The target is NifQ, the molybdenum delivery protein of nitrogenase FeMo-cofactor synthesis, from Pseudomonadota.

Target sequence: MRATGGEAGRETRRPGPTRESRYAYWMSHASGQANDALLAKILSSRESGGSALPPNLGLEPSEWQAMLSTHFPSAVPLTTPVPLGADELADEARVVERDDLVALLLAGRAGRCASEGWLAIIVAAACMGGDHLWQDLGLWSREDLSRLMNGNFPALAQRNDRDMKWKRFLYRQLCQAEGVYVCRSPSCEVCVDYARCFGAED

Starting nanobody, numbered sequentially rather than by an antibody scheme: EVQLVESGGGLVQPGGSLTLSCAASGFTVSGYSMAWYRQAPGKKRELVAAISFRGRTKYMDSVKGRFTISRDNAKNSVYLQMNSLRAEDTAVYYCARLGMFLPGKISWGQGTLVTVSS

The predicted pose of the binder on its target:
């Protein structure tokens, strides 16, 4: 295979992996399951430094192995460092919120495949990031995220019929799902941190 | 500005009880997950208990069954009821504000000292 990425001459030093080359690798090992392509995009972006996801995408070791065995048998992931800016103290305490969000996602799942369970965990982990959800997941477009949500969590996703930003939508659903009275949102009036999580999509 | 002011620490004998309070200002506690952490001398700060904005709780194993986190939205306050205290519970206890959709930041109080000693 294959030509280099446009550098001239005798480039002996290889650039780090591109998400496109890792995507092709993952898909060459894909088993033909639903969600293969979405997972390949997520994995390729994490391996090339383009997502906010933790190692193993937030899955426990047995879940990670089960996901790989199901979707990409024989594939070998690259070892990746912990993302810069990870806050272990915050992450530990946020398990209570992450568990709530996983439960919300699973309550709306299609019920067609095991990867819905893994994707619920992955989506919840990406919600801890500071950008739009599709970017923190390492998906390649907003359309990818819509496809993920409508395909795997249709009962939940169809409630977002006004194209609300996904993190804001999920937060509001958590407030409503347990009969909780309207939460005082993290108000846009109270802190700069609101803008990082709920700001305009650019 | 976000402020968290802890109170209720002190000296207590093993087997005794204390209630820590955290008064919040600059935000409403009902919209955030809140937590208590502690730090003993020479040790890393560690999570003791957390309560999500939906009221779901989590405790470290060594305090489970002995400590209870709660909140009072009307008083904009969070509490840690500590029962059956042990010498190893001696630490500075910190109230913390968390947020699922806030990028990795914790807002800390200044801490209140709990000493469990005969």
């Amino acid at each position: 295979m294959r030509a280099t990425g446009g550098e001239a001459g005798r480039e002996t030093r290889r650039p780090g992996p591109t998400r496109e080359s890792r995507y092709a690798y993952w898909m060459s090992h894909a088993s033909g399951q639903a969600n293969d392509a979405l997972l390949a995009k997520i994995l390729s972006s994490r391996e090339s430094g383009g997502s906010a996801l933790p190692p193993n995408l937030g899955l426990e070791p047995s879940e990670w192995q089960a996901m790989l065995s199901t979707h990409f048998p024989s594939a070998v992931p690259l070892t990746t460092p912990v993302p810069l800016g990870a806050d272990e103290l915050a992450d530990e305490a946020r398990v209570v919120e992450r568990d709530d969000l996983v439960a919300l996602l699973l309550a709306g799942r299609a019920g067609r495949c095991a990867s819905e369970g893994w994707l619920a965990i992955i989506v919840a982990a990406a919600c801890m990031g500071g950008d739009h959800l599709w970017q923190d997941l390492g998906l390649w477009s907003r359309e990818d995220l819509s496809r993920l949500m409508n395909g795997n969590f249709p009962a939940l996703a169809q409630r977002n019929d006004r194209d609300m930003k996904w993190k804001r939508f999920l937060y509001r659903q958590l407030c409503q799902a347990e009969g909780v009275y309207v939460c005082r949102s993290p108000s846009c009036e109270v802190c700069v941190d609101y803008a990082r999580c709920f700001g305009a999509e650019d | 500005e976000v402020q968290l002011v802890e109170s209720g620490g002190g000296l207590v004998q093993p087997g005794g009880s204390l209630t820590l309070s955290c008064a919040a200002s600059g935000f409403t506690v009902s919209g955030y997950s809140m937590a208590w952490y502690r730090q003993a001398p020479g040790k890393k700060r560690e999570l003791v208990a957390a309560i999500s904005f939906r009221g779901r709780t989590k405790y470290m194993d060594s305090v489970k069954g002995r400590f209870t986190i709660s909140r009072d939205n009307a008083k904009n306050s969070v509490y840690l009821q500590m029962n059956s205290l042990r010498a190893e519970d001696t630490a500075v206890y910190y109230c913390a504000r968390l947020g699922m959709f806030l990028p990795g930041k914790i807002s800390w109080g200044q801490g209140t000292l709990v000493t469990v000693s005969s």

Every structure and every effect on binding described here was computed, and none was measured.

## Candidate 1: positions 26 and 56

The starting nanobody, our first baseline, received Gly26 to Glu in CDR1 and Arg56 to Trp in CDR2. Gly26 had no stable contact, while Arg56 formed a salt bridge with target Asp100. With both mutations applied, binding was predicted to weaken, and the baseline stood. The variant could not be placed reliably on the target, so blaming the removal of the charge pair is only a guess.

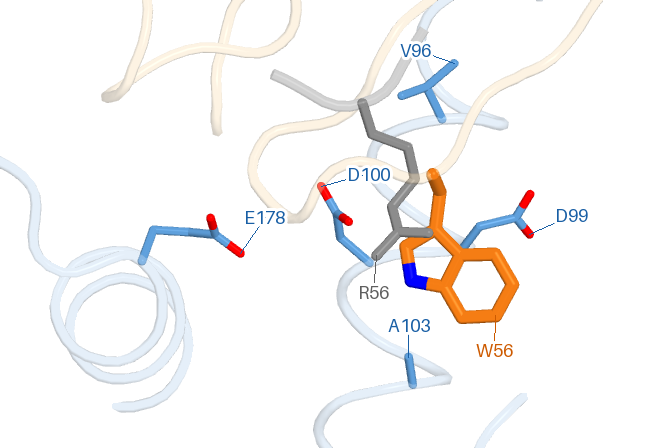
Arg56 to Trp, with the old side chain gray, the new one orange, and target residues including Asp99 and Asp100 blue. In every panel, a dashed line is a polar contact in that particular model; the text follows the consensus of the predictions, so the two can differ.

## Candidate 2: position 53

Phe53 to Ile replaced a CDR2 ring that lay against target Tyr171, Leu174, Cys175 and Cys183. After this mutation, the modelled binder held on far more tightly, and it became the baseline. Ile53 kept only Tyr171. The binder's Arg54 gained a backbone hydrogen bond to target Asp100 and contact with Ala177, while its Lys58 left target Val95. The smaller side chain probably let the loop seat better.

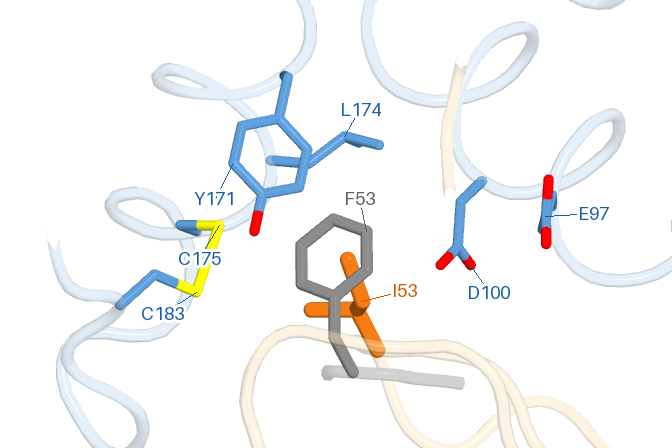
Phe53 to Ile, with target Asp100, Tyr171, Leu174 and Cys175.

## Candidate 3: position 106

Ile106 to Val shortened a CDR3 side chain resting on target Leu89 and Ala90. Taken on its own, the mutation appeared neutral in the prediction and was not kept. Val106 only grazed Ala90, suggesting that the lost packing contributed little.

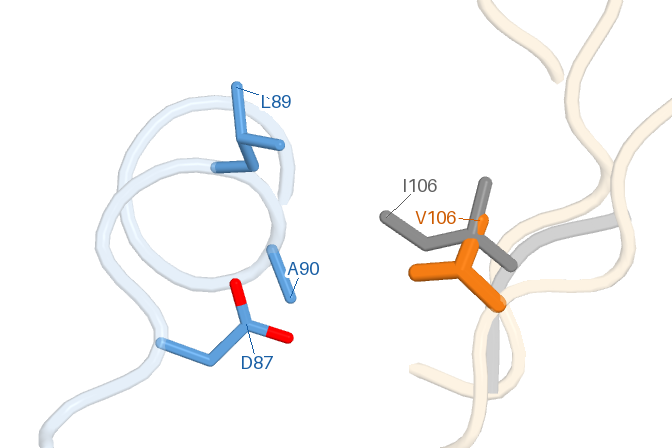
Ile106 to Val, with target Asp87, Leu89 and Ala90.

## Candidate 4: positions 99 and 100

Gly99 to Glu and Met100 to Leu came together in CDR3. Gly99 made a backbone hydrogen bond to target Arg94, and Met100 leaned on target Tyr171. All told, the variant was predicted to bind more strongly, and both mutations were carried forward.

The new residues preserved those contacts. Elsewhere, the binder's Ile53 gained a backbone hydrogen bond to target Asp100 and packing against Leu174, and its Arg56 settled against Asp100. Binder Gly31 and Leu102 lost their backbone hydrogen bonds, and Ser33 its packing on target Glu97. A closer CDR2 fit may explain the gain, but neither mutation can be credited alone.

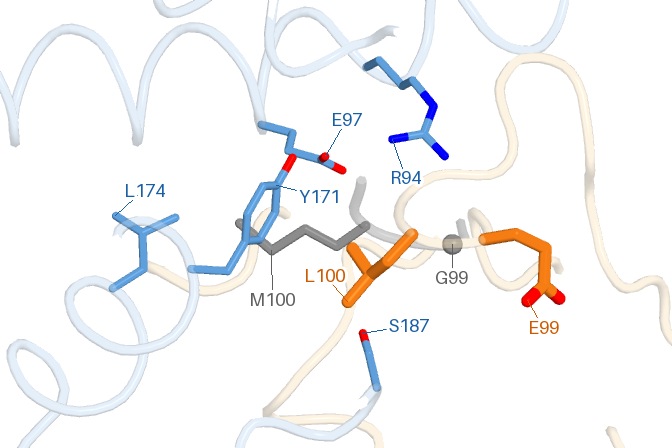
Gly99 to Glu and Met100 to Leu, with target Arg94, Glu97 and Tyr171.

## Candidate 5: positions 54 and 58

Arg54 to Leu and Lys58 to Ala removed positive charges from CDR2. Arg54 touched target Asp100, Leu174 and Ala177 and formed a salt bridge with Glu178; Lys58 lay against target Glu92. The prediction flagged this pair as probably looser than the baseline, and it was dropped.

In a shifted pose, Leu54 retained Asp100 and Leu174 but lost Ala177 and Glu178, and Ala58 hardly reached the target. Binder Tyr37 also lost its hydrogen bond to target Leu89. Poorer charge matching with this acidic surface is a plausible cause.

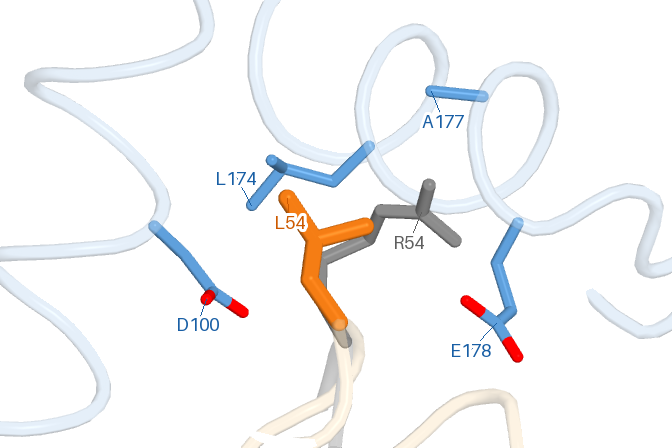
Arg54 to Leu, with target Asp100, Leu174, Ala177 and Glu178.

## Candidate 6: positions 100 and 102

Leu100 to Gln and Leu102 to Gln made CDR3 more polar. Leu100 rested on target Tyr171, while Leu102 just brushed target Arg94. With these mutations applied, computed binding strengthened, and the variant became the baseline. The glutamines made the same contacts as the leucines, so contacts do not explain the gain. Perhaps amides suited partly exposed positions better.

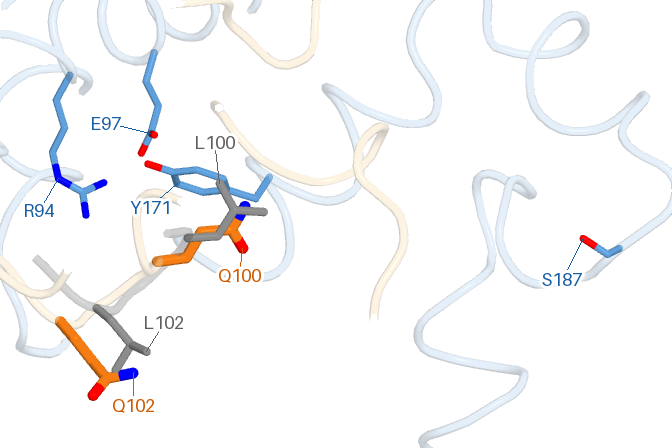
Leu100 to Gln and Leu102 to Gln, with target Arg94, Glu97 and Tyr171.

## Candidate 7: positions 33 and 56

Ser33 to Thr was paired with Arg56 to Asn. Ser33 hydrogen-bonded to target Glu97, and Arg56 lay along target Asp99 and Asp100, forming a salt bridge with the latter. Afterward, the binder was predicted to hold on about as tightly as the baseline, which stayed.

Thr33 kept the Glu97 bond, and Asn56 hydrogen-bonded to Asp100. The pose shifted, costing binder Ala50 and Arg54 some packing. A neutral hydrogen-bond donor could apparently stand in for the charge at 56, at least in this pairing.

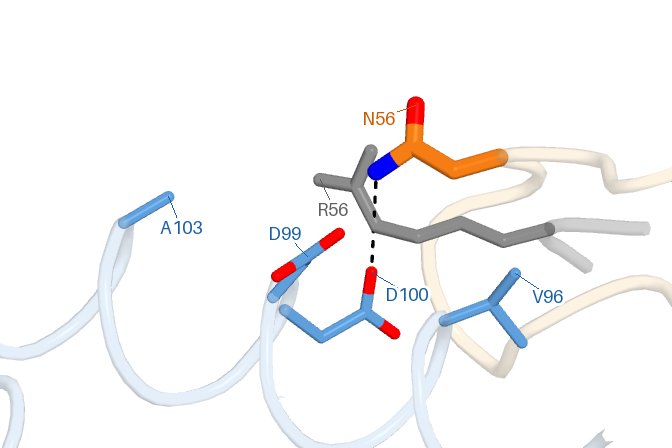
Arg56 to Asn, with target Val96, Asp99, Asp100 and Ala103.

## Candidate 8: positions 52 and 98

Ser52 to Trp and Leu98 to Tyr introduced aromatic rings. Ser52 touched target Val96 and hydrogen-bonded to Asp100, while Leu98 sat on target Ala93 and Arg94. Taken together, the mutations appeared to disfavor binding strongly in the model and were discarded.

The binder adopted a different pose, with Trp52 on target Glu92 and Val95, and Tyr98 on Glu92 and Val96. Most likely the original arrangement had no room for one or both rings against the target helix.

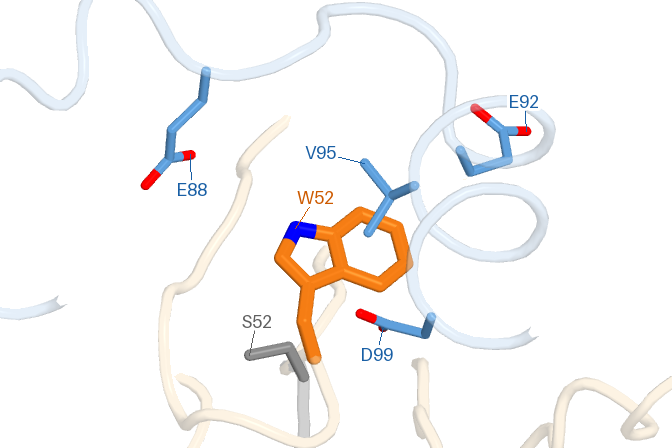
Ser52 to Trp, with the old binder laid onto the new pose beside target Glu92, Val95 and Asp99.

## Candidate 9: position 52

Ser52 to Arg changed the same serine alone, replacing its hydroxyl beside target Val96 and Asp100. Overall, this variant was predicted to bind far more weakly, and it was not kept. No trustworthy pose emerged. Since even a positive charge fared badly beside an aspartate, I suspect that size governs this position, which would also fit the tryptophan result.

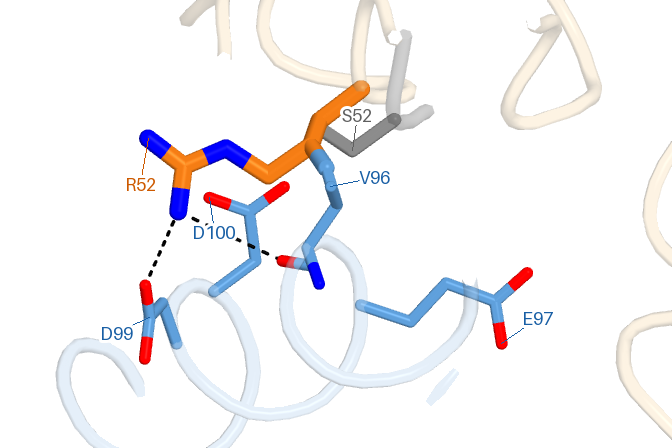
Ser52 to Arg, with target Val96, Glu97, Asp99 and Asp100.

## Candidate 10: positions 99 and 101

Glu99 to Asp came with Phe101 to Asn. Glu99 made the backbone hydrogen bond to target Arg94, and Phe101 lay against target Lys167 and Tyr171. The calculation marked this candidate as probably looser, leaving the baseline in place.

The pose moved, Asp99 only skimmed Arg94, and Asn101 found no lasting partner. Losing either the aromatic packing or the backbone bond could account for the decline.

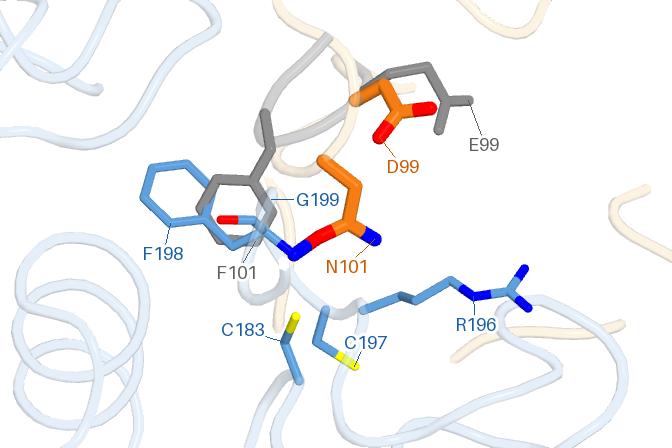
Glu99 to Asp and Phe101 to Asn, with the old binder laid onto the new pose and target Cys183, Arg196 and Phe198 drawn.

## Candidate 11: positions 50 and 103

Ala50 to Tyr was combined with Pro103 to Asn. Ala50 faced target Ala93 and Val96, and Pro103 rested on the target loop at Gly129 and Gly130. With both applied, predicted binding weakened sharply, and neither was retained.

Tyr50 kept the alanine's partners, but the pose shifted and Asn103 made only glancing contact. Binder Gly31 and Lys58 gained hydrogen bonds, while Ser33 and Ile53 lost theirs to target Glu97 and Asp100. The tyrosine may have crowded the helix, or CDR3 may have needed proline's rigidity.

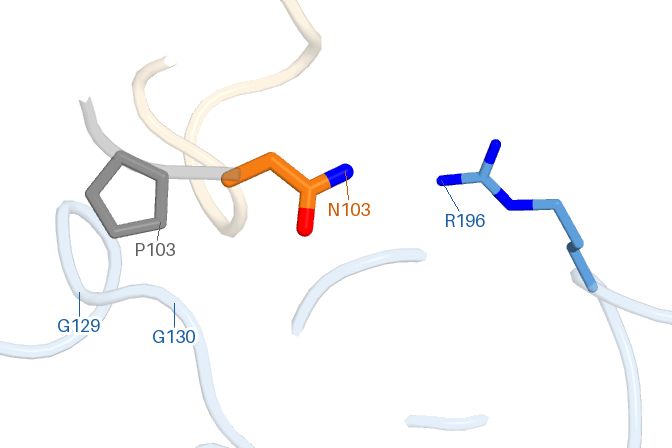
Pro103 to Asn, with the old binder laid onto the new pose beside target Gly129, Gly130 and Arg196.

## Candidate 12: position 28

Thr28 to Lys altered a CDR1 residue that scarcely reached target Tyr194. After the mutation, the modelled binder held on about as tightly as before, and the baseline was unchanged. Lys28 had no consistent contact, as one might expect at the edge of an interface.

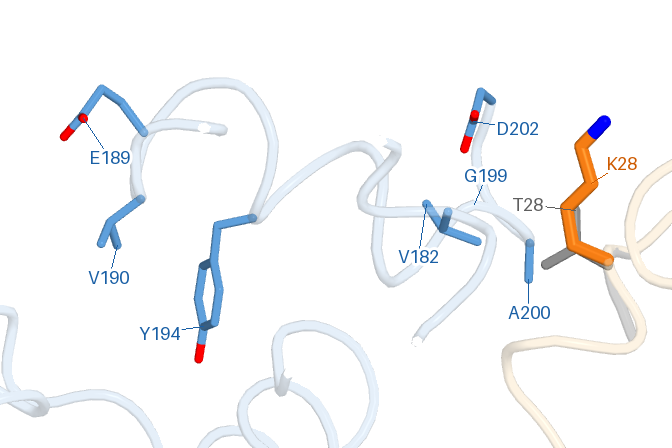
Thr28 to Lys, with target Glu189, Tyr194 and Asp202.

## Candidate 13: position 58

Lys58 to Arg preserved the charge of a side chain lying against target Glu92. By itself, the mutation appeared to leave predicted binding unchanged, so lysine stayed. Arg58 hydrogen-bonded to the Glu92 backbone and touched target Val95, contacts that seemingly were worth no more than the packing they replaced.

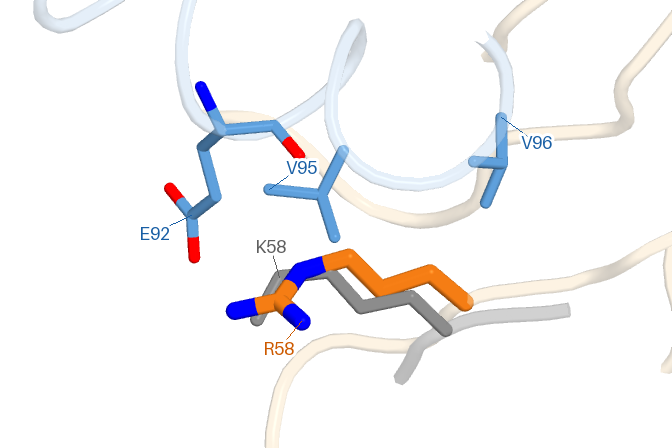
Lys58 to Arg, with target Glu92, Val95 and Val96.

## Candidate 14: position 53

Ile53 to His replaced a residue that nestled against target Leu174 and Cys175 and made a backbone hydrogen bond to Asp100. All told, the variant was computed to bind far more weakly, and isoleucine remained.

His53 kept only Leu174, and the binder's Arg56 moved its packing from target Asp100 to Val96. Phenylalanine had also fared much worse than isoleucine, so this site probably prefers a branched aliphatic group to a flat ring.

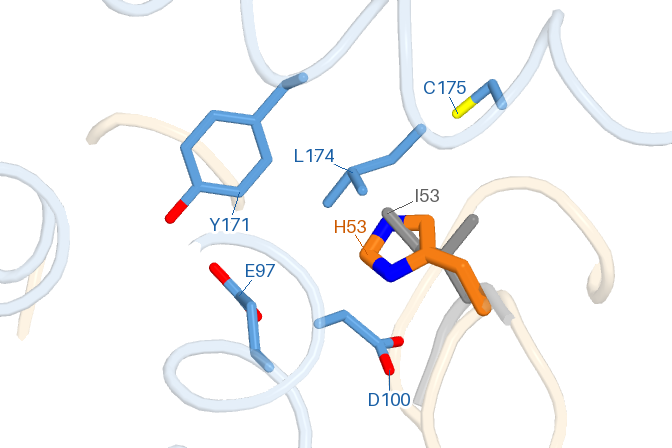
Ile53 to His, with target Asp100, Tyr171, Leu174 and Cys175.

## Candidate 15: positions 30 and 104

Ser30 to Trp and Gly104 to Arg enlarged two small residues. Ser30 had no regular partner, and Gly104 lightly touched target Asp87 and Ala90. The prediction flagged the pair as probably indistinguishable from the baseline, and it was not adopted.

In a shifted pose, Trp30 grazed target Cys175. Arg104 hydrogen-bonded to the backbone of target Gly85, lay along Ala86 and Asp87, and formed a salt bridge with Asp91. The cost of ordering and desolvating an arginine may have offset those contacts.

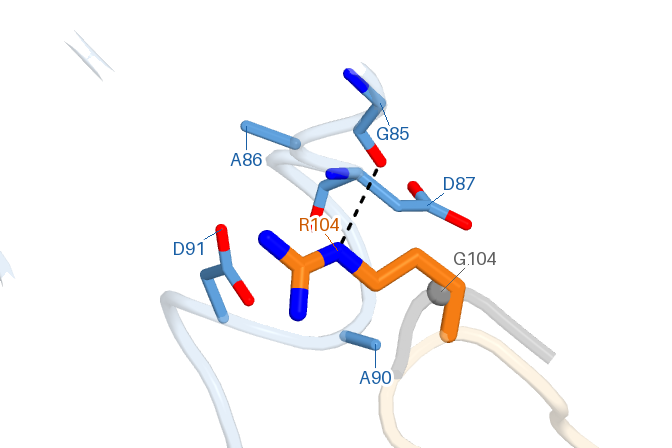
Gly104 to Arg, with target Gly85, Ala86, Asp87 and Asp91.

## What the predictions favor

The best design of the series was candidate 6, predicted to bind far better than the start and modelled with a confident interface. Relative to the start, it carried Phe53 to Ile, Gly99 to Glu, Met100 to Gln and Leu102 to Gln.

Its sequence: EVQLVESGGGLVQPGGSLTLSCAASGFTVSGYSMAWYRQAPGKKRELVAAISIRGRTKYMDSVKGRFTISRDNAKNSVYLQMNSLRAEDTAVYYCARLEQFQPGKISWGQGTLVTVSS

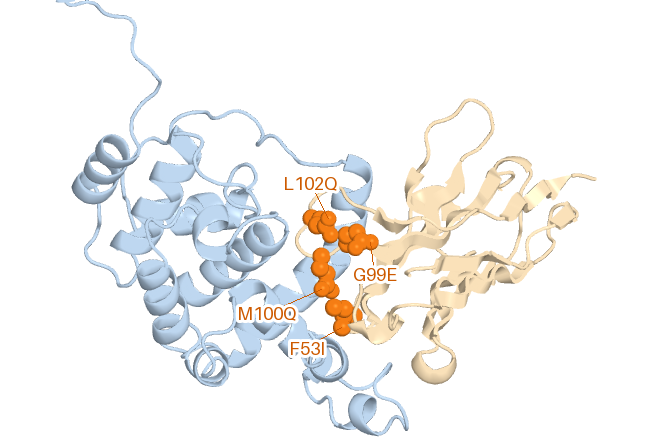
The whole final complex, with the target pale blue, the binder pale orange and the side chains that differ from the start as orange spheres.

The predictions favor a binder whose CDR2 fits closely around target Asp100. That means a small hydrogen-bonding residue such as serine at 52, a branched hydrophobe at 53 facing target Leu174 and Cys175, and backbone hydrogen bonds from 53 and 54. They also favor keeping the positive pair at 54 and 58, with lysine or arginine at 58, along with a hydrogen-bond donor at 56 and a hydroxyl at 33 for target Glu97.

Around that core, the binder's Tyr37, Leu47, Ala50 and Leu98 covered the target's helical stretch from Leu89 to Val96. In CDR3, the favored combination has Glu99 making a backbone bond to target Arg94, Phe101 on target Lys167 and Tyr171, Pro103 on target Gly129 and Gly130, and glutamines at 100 and 102, although these preferences all rest on paired mutations.

The predictions argue against bulk at 52 and rings at 53 and, less certainly, against large aromatics at 50, 56 and 98. The substitutions tried at 28, 30, 104 and 106 were tolerated but brought no predicted gain, even where they added contacts.